A protein surface that mixes greasy side chains, charges of both signs and exposed backbone is an awkward thing to bind. A partner has to cover the hydrocarbon while compensating each polar group for the water it displaces. That is the problem on the acetyl-CoA carboxylase biotin carboxyl carrier protein subunit from a Bacteroidales bacterium, approached here with a 113-residue nanobody.

Target sequence: MEDQFNVNDQEQFVDFVIDNDVYRTTLNKTYKKRKPYEPHNPKKITSFMPGTIQEVFVAPGQEVTATTVLCILEAMKMKNLIFPPYNGVIKAINVTSGQMVPKNFVLIELE

Starting nanobody: QVQLVESGGGLVQPGRSLRLSCAASGYTGPPKLMAWYRQAPGKQRELVASISSYDYIYYADSVKGRFTISRDNGKNTVYLQMNSLKPEDTAVYYCNVNSNNYWGQGTQVTVSS

Backbone model:
């Protein structure tokens, strides 16, 4: 019975009616189990594209804020400042100047 | 010992210009990154502009086209030319070197009609 209400392109739609009461509209069996979703780890600051690390400005143990420039990631045509997603303390620096990195490489870790 | 001294702030009318400067001492050689931040009352400090030792320049969207950052490596000095100033540019301006946690006293910029 519940299966039928969630089979469309909007199967997640029913689950996102934020009214506590409306969640009583129960889950469709067809969509009960998604493939495992890899969790985002906010302590690991990753490259958003392949490129070269130009310079790293921070060191382990350093306090940083969301506006602190950690390093510069350069693709062929673009240089991008890398910021932490929130305030924290640098745990590890996994890159050096001149290093080429693939997409999703862990550049810097927060504690 | 590291020291940062900001200057050039003041009270100006909207549409006018100011030029900030910051002398950094206690560094061996030119800093890898020099930057200007600002902090308005009750707000968090925000990055305004930065310039690397290889002259890569970043501007916050709110200042693009109005502000120009430059540096003099022989004097370890960074400048901020602020044109077409707006009331929302009112803040204490701080320079920063190598993303460190050393902050000077800053220089007040007040833009008021």
């Amino acid at each position: 019975m519940e299966d039928q209400f969630n089979v469309n392109d909007q199967e997640q739609f029913v689950d996102f009616v934020i009214d506590n009461d409306v969640y009583r509209t129960t889950l469709n069996k067809t969509y009960k189990k998604r493939k495992p979703y890899e969790p985002h780890n906010p302590k690991k600051i990753t490259s958003f594209m392949p490129g070269t690390i130009q310079e790293v400005f921070v060191a382990p143990g350093q306090e940083v804020t969301a506006t602190t420039v950690l390093c510069i990631l350069e693709a062929m045509k673009m240089k991008n400042l890398i910021f932490p997603p929130y305030n924290g303390v640098i745990k590890a620096i996994n890159v050096t100047s001149g290093q080429m990195v693939p997409k999703n490489f862990v550049l810097i870790e927060l504690e | 010992q590291v020291q940062l001294v900001e200057s050039g702030g003041g009270l100006v009318q909207p549409g006018r210009s100011l030029r900030l400067s910051c002398a950094a001492s206690g560094y061996t050689g030119p800093p890898k990154l020099m930057a200007w931040y600002r902090q308005a009352p009750g707000k968090q400090r925000e990055l305004v502009a930065s310039i690397s030792s290889y002259d890569y320049i970043y501007y916050a969207d709110s200042v693009k086209g109005r502000f120009t950052i430059s540096r003099d490596n022989g004097k370890n000095t960074v400048y901020l030319q602020m044109n077409s100033l707006k009331p929302e540019d009112t803040a204490v301006y701080y320079c920063n070197v190598n993303s460190n946690n050393y902050w000077g006293q800053g220089t007040q910029v007040t833009v008021s009609s």

All structures and changes in binding here are predicted, not measured. Numbering runs sequentially along each chain, without an antibody scheme. Every substitution is in the binder, and each mutant is built from and compared with the working design, the best so far.

The p.Ser53Asp mutant should bind the target less avidly than the starting design. In the binder's CDR2 loop, Ser53 hydrogen-bonds to target Glu55. Aspartate finds no lasting partner, and neighboring Tyr54 also loses contact with that glutamate, plausibly because the carboxylates repel. Serine stays.

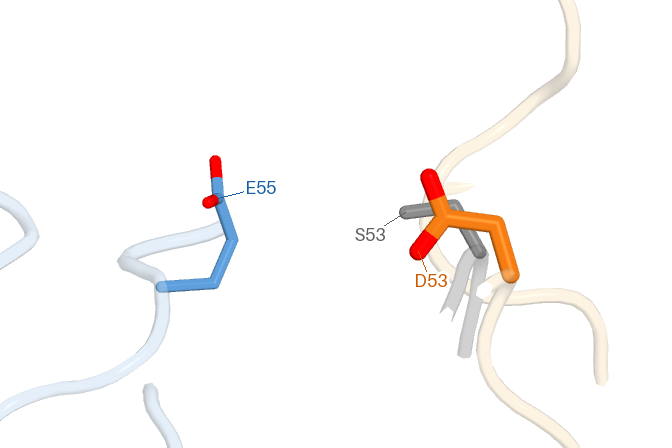
Close-up of p.Ser53Asp by target Glu55, with the old side chain gray, the new one orange and target residues blue. Each close-up shows one of several predicted models, with close polar atoms joined by dashes; the description keeps to bonds found in a majority of the models.

Predicted affinity after p.Tyr56Trp stands about level with that of the working design. CDR2's Tyr56 lies against target Lys79 and Leu81 and hydrogen-bonds to the Lys79 backbone. The larger tryptophan also reaches target Ile72, but that hydrogen bond goes, as does the one from binder Ser53 to target Glu55. Gains and losses seem to cancel, and tyrosine is retained.

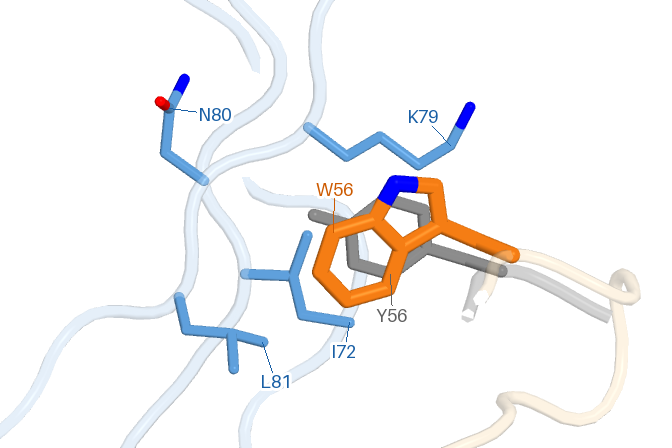
The p.Tyr56Trp substitution with target Ile72, Lys79, Asn80 and Leu81.

The pair p.Lys32Tyr and p.Ser53Val is flagged as probably far looser than the working design. Lys32, in CDR1, normally rests on target Phe57, while binder Ser53 bonds to target Glu55. The mutant gives up a positive charge and a hydroxyl, and cannot be reliably placed on the target, so neither substitution can be singled out. Both are dropped.

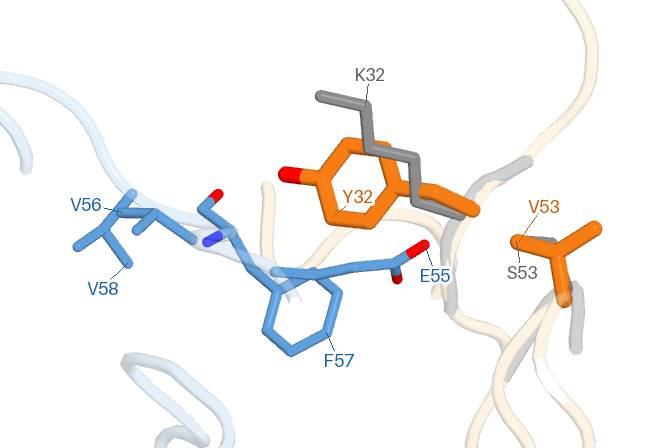
The p.Lys32Tyr and p.Ser53Val mutant laid onto the earlier pose, near target Glu55, Val56, Phe57 and Val58.

Computationally, the binder carrying p.Asn100Ile and p.Asn101Ala binds very unfavorably compared with the working design. In CDR3, Asn100 only grazes target Gln62, but Asn101 hydrogen-bonds to the backbone of target Glu63. Alanine's side chain cannot do that, which may matter, although the mutant has no dependable binding geometry to inspect. Neither is kept.

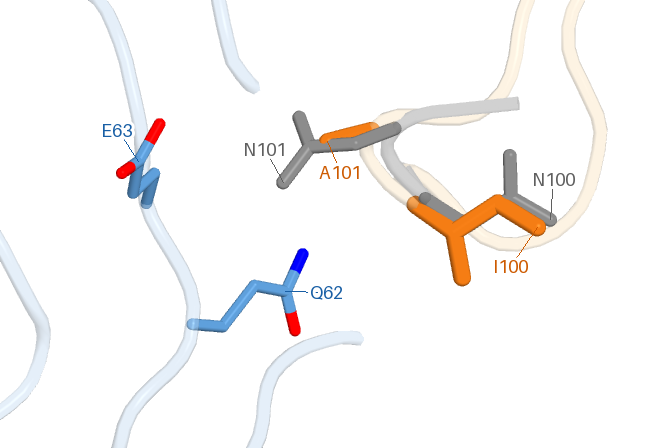
The p.Asn100Ile and p.Asn101Ala mutant laid onto the earlier pose, near target Gln62 and Glu63.

As for p.Asn100Thr, predicted binding is essentially unaffected. Threonine brushes target Gln62 as lightly as asparagine does, suggesting that this CDR3 side chain contributes little to the interface. The working design is unchanged.

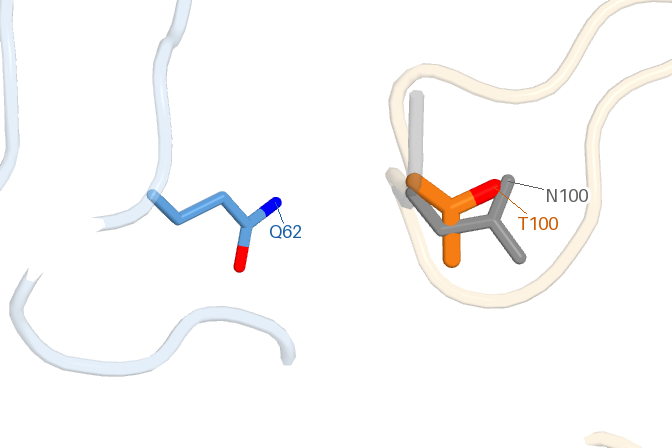
The p.Asn100Thr substitution beside target Gln62.

With p.Tyr54Asp, the binder is expected to grip the target better. The CDR2 tyrosine leans on target Glu55, whereas aspartate forms a salt bridge with target Lys79. Meanwhile Glu55 loses its hydrogen bond from binder Ser53 but gains close contact and a salt bridge with binder Lys32. Matching the target's charges apparently outweighs the loss, and Asp54 is carried forward.

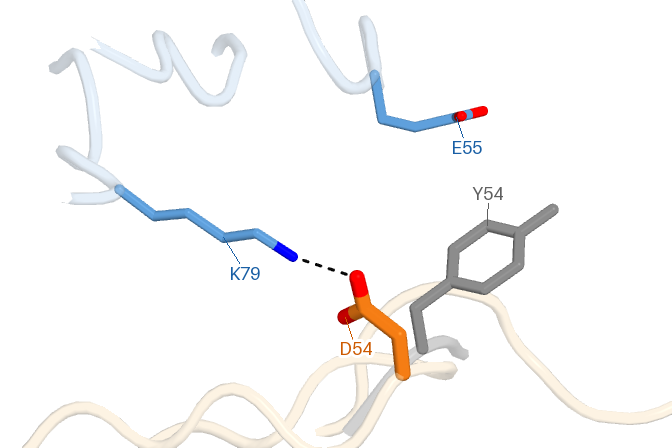
The p.Tyr54Asp substitution with target Glu55 and Lys79.

The p.Ser99Phe mutant should bind far less avidly than the working design. CDR3's Ser99 bonds through its own backbone to target Gln62 and through its hydroxyl to the backbone of target Val69. Phenylalanine lacks the hydroxyl and is probably too bulky for so close an approach. No trustworthy complex emerges, and serine stays.

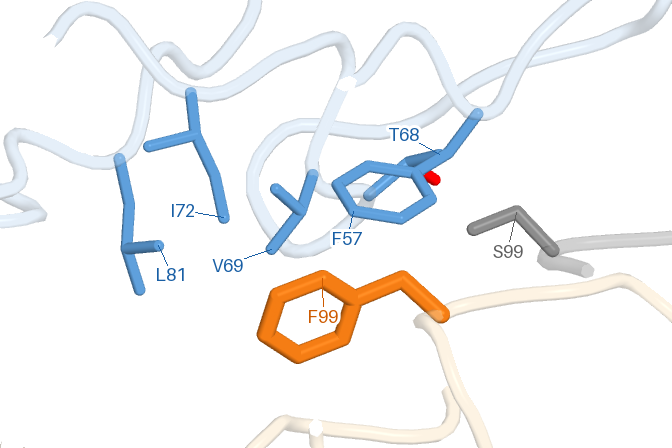
The p.Ser99Phe substitution among target Phe57, Thr68, Val69, Ile72 and Leu81.

Computed affinity after p.Ser52Thr and p.Tyr58His stands above that of the working design. In CDR2, Ser52 has no persistent target contact, while threonine, with its extra methyl, just reaches target Ile72. Histidine lies against target Leu81, as tyrosine does. These small differences do not explain the gain or show which substitution supplies it. Both join the working design.

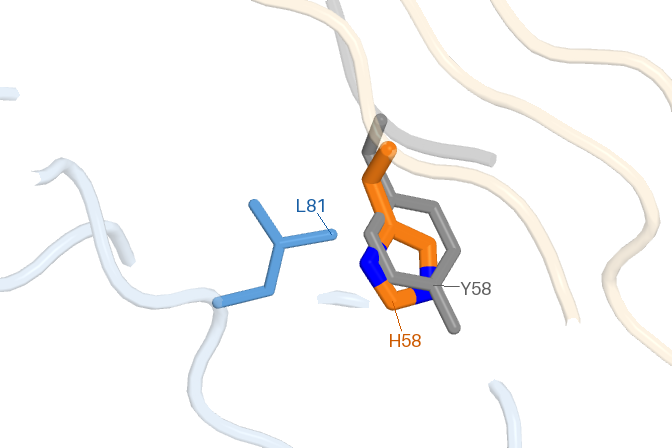
The p.Tyr58His substitution beside target Leu81.

The p.Asp54Thr mutant is flagged as probably looser than the working design. Neutral threonine cannot keep the salt bridge to target Lys79 and finds no stable contact in its place. This supports the idea that aspartate helps through its charge, beyond merely being smaller than tyrosine. Asp54 remains.

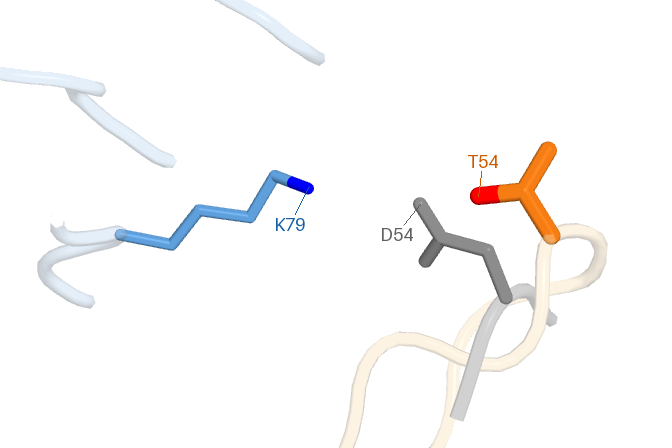
The p.Asp54Thr substitution beside target Lys79.

Computationally, the binder carrying p.Leu33Gln binds much less favorably than the working design. CDR1's Leu33 nestles against target Phe57 and Val69. Glutamine keeps only Phe57, and renewed contact between binder Tyr56 and target Leu81 does not compensate. A polar amide is likely a poor cover for this greasy patch, so leucine stays.

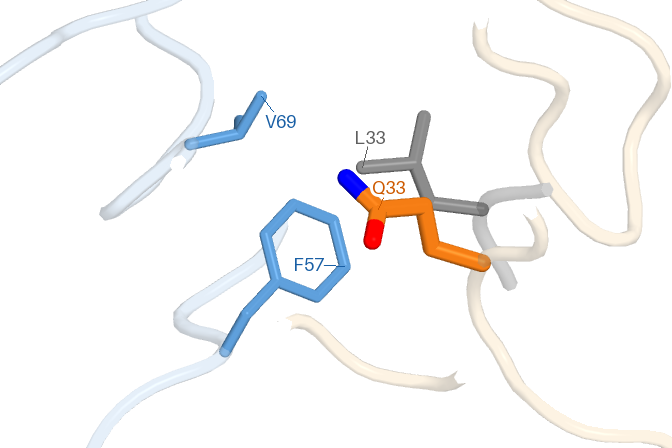
The p.Leu33Gln substitution with target Phe57 and Val69.

In the case of p.Asn98Leu, predicted binding suffers. CDR3's Asn98 only skims target Phe57, and leucine makes fuller contact with the ring. That looks attractive, so the contacts do not explain the result. Perhaps asparagine helps shape its own loop; it is retained.

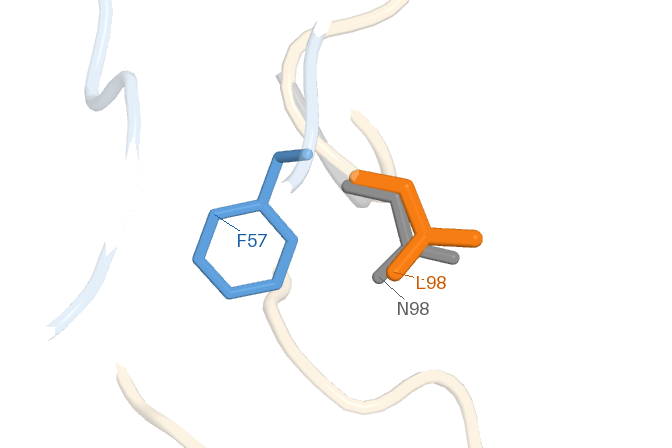
The p.Asn98Leu substitution beside target Phe57.

With p.His58Leu and p.Asn98Val, the binder is expected to grip far worse. Leu58 still meets target Leu81, and Val98 sits against target Phe57 and Val69, but the nanobody shifts. Its framework Leu47 leaves target Phe83, and the backbones of binder Arg45 and Ser99 lose hydrogen bonds to target Thr67 and Gln62, respectively. Local contact seems to come at the expense of overall fit, and the pair is discarded.

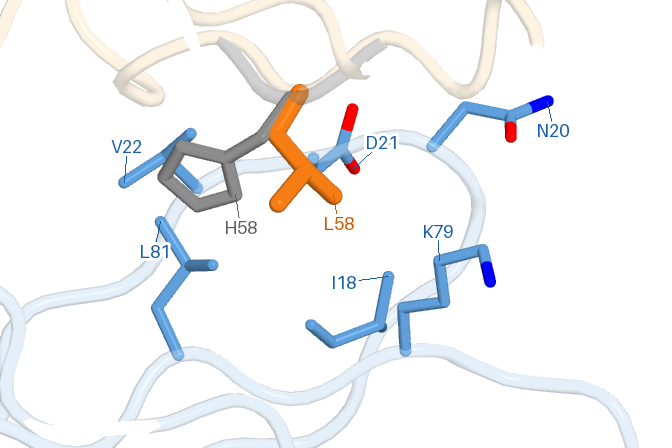
The p.His58Leu substitution, with the old binder laid onto the new pose, near target residues including Ile18, Lys79 and Leu81.

The p.Asn98Ala mutant should bind much less avidly than the working design. Alanine also settles against target Phe57, yet binder Ser99 and Asn101 lose their hydrogen bonds to target Gln62, Val69 and Glu63. This strengthens the inference that Asn98, which stays, supports CDR3 in a way these nonpolar replacements cannot.

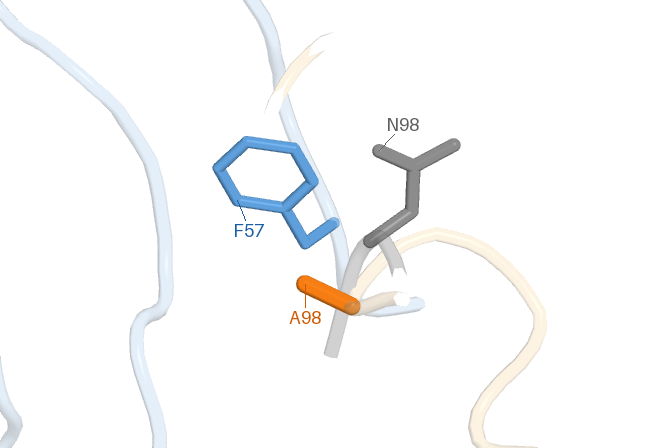
The p.Asn98Ala substitution near target Phe57, with the old binder laid onto the new pose.

Modelled affinity after p.Asn101Tyr stands below that of the working design. The asparagine's hydrogen bond to the backbone of target Glu63 gives way to a glancing contact with target Gln62. Tyrosine can form hydrogen bonds too, but its hydroxyl presumably sits too far out to serve here. Asn101 is kept.

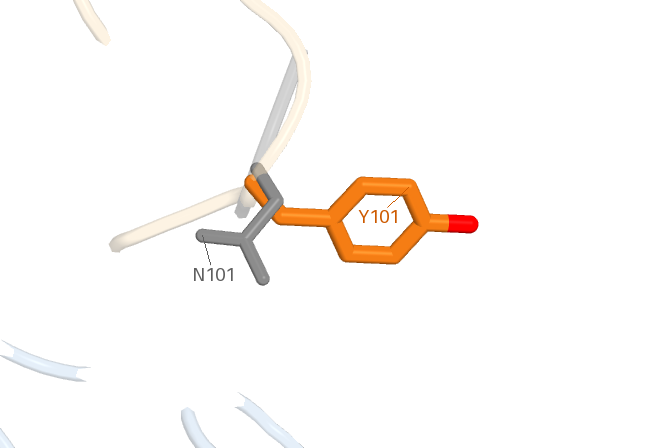
The p.Asn101Tyr substitution, with the old binder laid onto the new pose and no target residue close enough to draw.

The p.Ser99Asn mutant is flagged as probably far looser than the working design. Where serine ties CDR3 to target Gln62 and Val69, asparagine leaves the binder's placement uncertain. Polarity alone appears insufficient: the site may need a hydroxyl on a very short side chain. Serine remains.

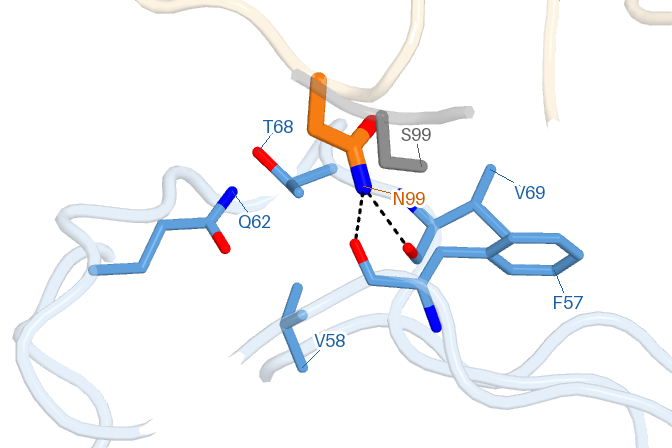
The p.Ser99Asn substitution among target Phe57, Val58, Gln62, Thr68 and Val69.

Computationally, the binder carrying p.Leu33Val and p.Asn98Tyr compares very unfavorably with the working design. Both original residues border target Phe57, and the leucine also covers target Val69. Shortening one while enlarging the other may spoil that shared fit, but without a credible model of the complex this is conjecture. Neither is adopted.

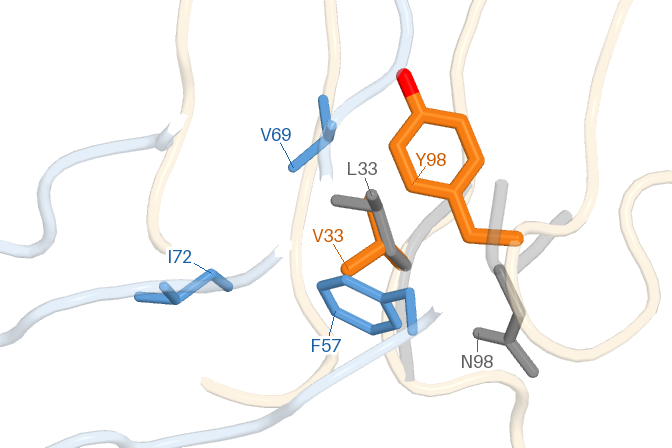
The p.Leu33Val and p.Asn98Tyr mutant laid onto the earlier pose, near target Phe57, Val69 and Ile72.

When p.Tyr56Trp is made in the current working design, predicted binding improves. Tyrosine here touches target Lys79 and bonds to its backbone; tryptophan forgoes the bond but spans target Ile72, Lys79 and Leu81. Binder Lys32 moves its packing from target Glu55 to Phe57 while keeping its salt bridge.

Why does the same substitution come out level earlier? Possibly because Leu81 contact is now a gain, and the binder's Ser53 hydrogen bond is no longer there to lose. Trp56 is carried forward.

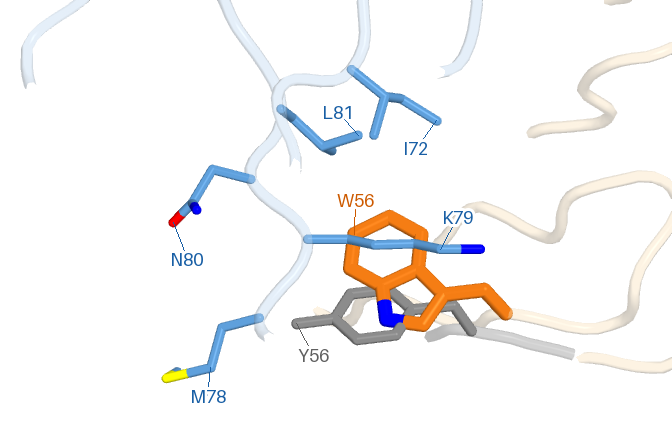
The p.Tyr56Trp substitution with target Ile72, Met78, Lys79, Asn80 and Leu81.

With p.Ser99Gly and p.Asn101Asp, the binder is expected to grip far worse. Glycine preserves the backbone bond to target Gln62 but has no hydroxyl for target Val69. Aspartate loses the bond to the backbone of target Glu63 and presses a negative charge against that acidic residue. The salt bridge from binder Asp54 to target Lys79 also disappears. Either substitution could be costly, and both are dropped.

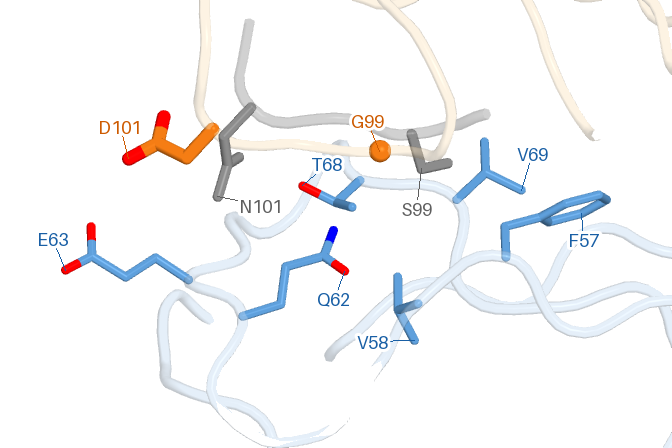
The p.Ser99Gly and p.Asn101Asp substitutions among target residues including Gln62, Glu63 and Val69.

The best design overall carries p.Ser52Thr, p.Tyr54Asp, p.Tyr56Trp and p.Tyr58His, all in CDR2. It is predicted to bind far better than the starting nanobody, with a confidently modelled interface.

Final sequence: QVQLVESGGGLVQPGRSLRLSCAASGYTGPPKLMAWYRQAPGKQRELVASITSDDWIHYADSVKGRFTISRDNGKNTVYLQMNSLKPEDTAVYYCNVNSNNYWGQGTQVTVSS

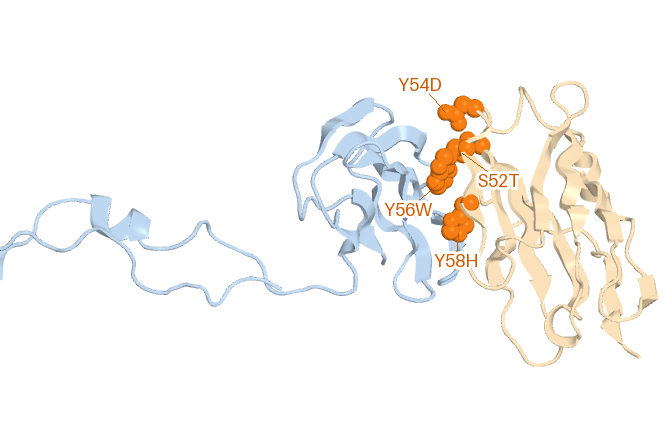
The whole final complex, with the target pale blue, the binder pale orange and side chains that differ from the start as orange spheres.

For this target, the predictions favor a binder that answers charge with opposite charge, using Lys32 for target Glu55 and Asp54 for target Lys79. They favor hydrophobic cover from Leu33 over target Phe57 and Val69 and, in the remodelled CDR2, a broad Trp56 ring across target Ile72, Lys79 and Leu81. Binder Thr52 and His58 are supported only as a pair. Framework Tyr37 and Arg45 meet target Thr67, and framework Leu47 meets target Phe83, though none is tested by substitution.

In the binder's CDR3, the predictions favor compact polar residues: Ser99 and Asn101 to bond to the target's backbone, and Asn98 beside them, with some latitude at position 100. They argue against acidic side chains facing target Glu55 or, less certainly, Glu63, against a polar residue at binder position 33, and against added bulk at 99. They also disfavor trading Asn98 for a greasy side chain, however inviting the target's nearby phenylalanine looks.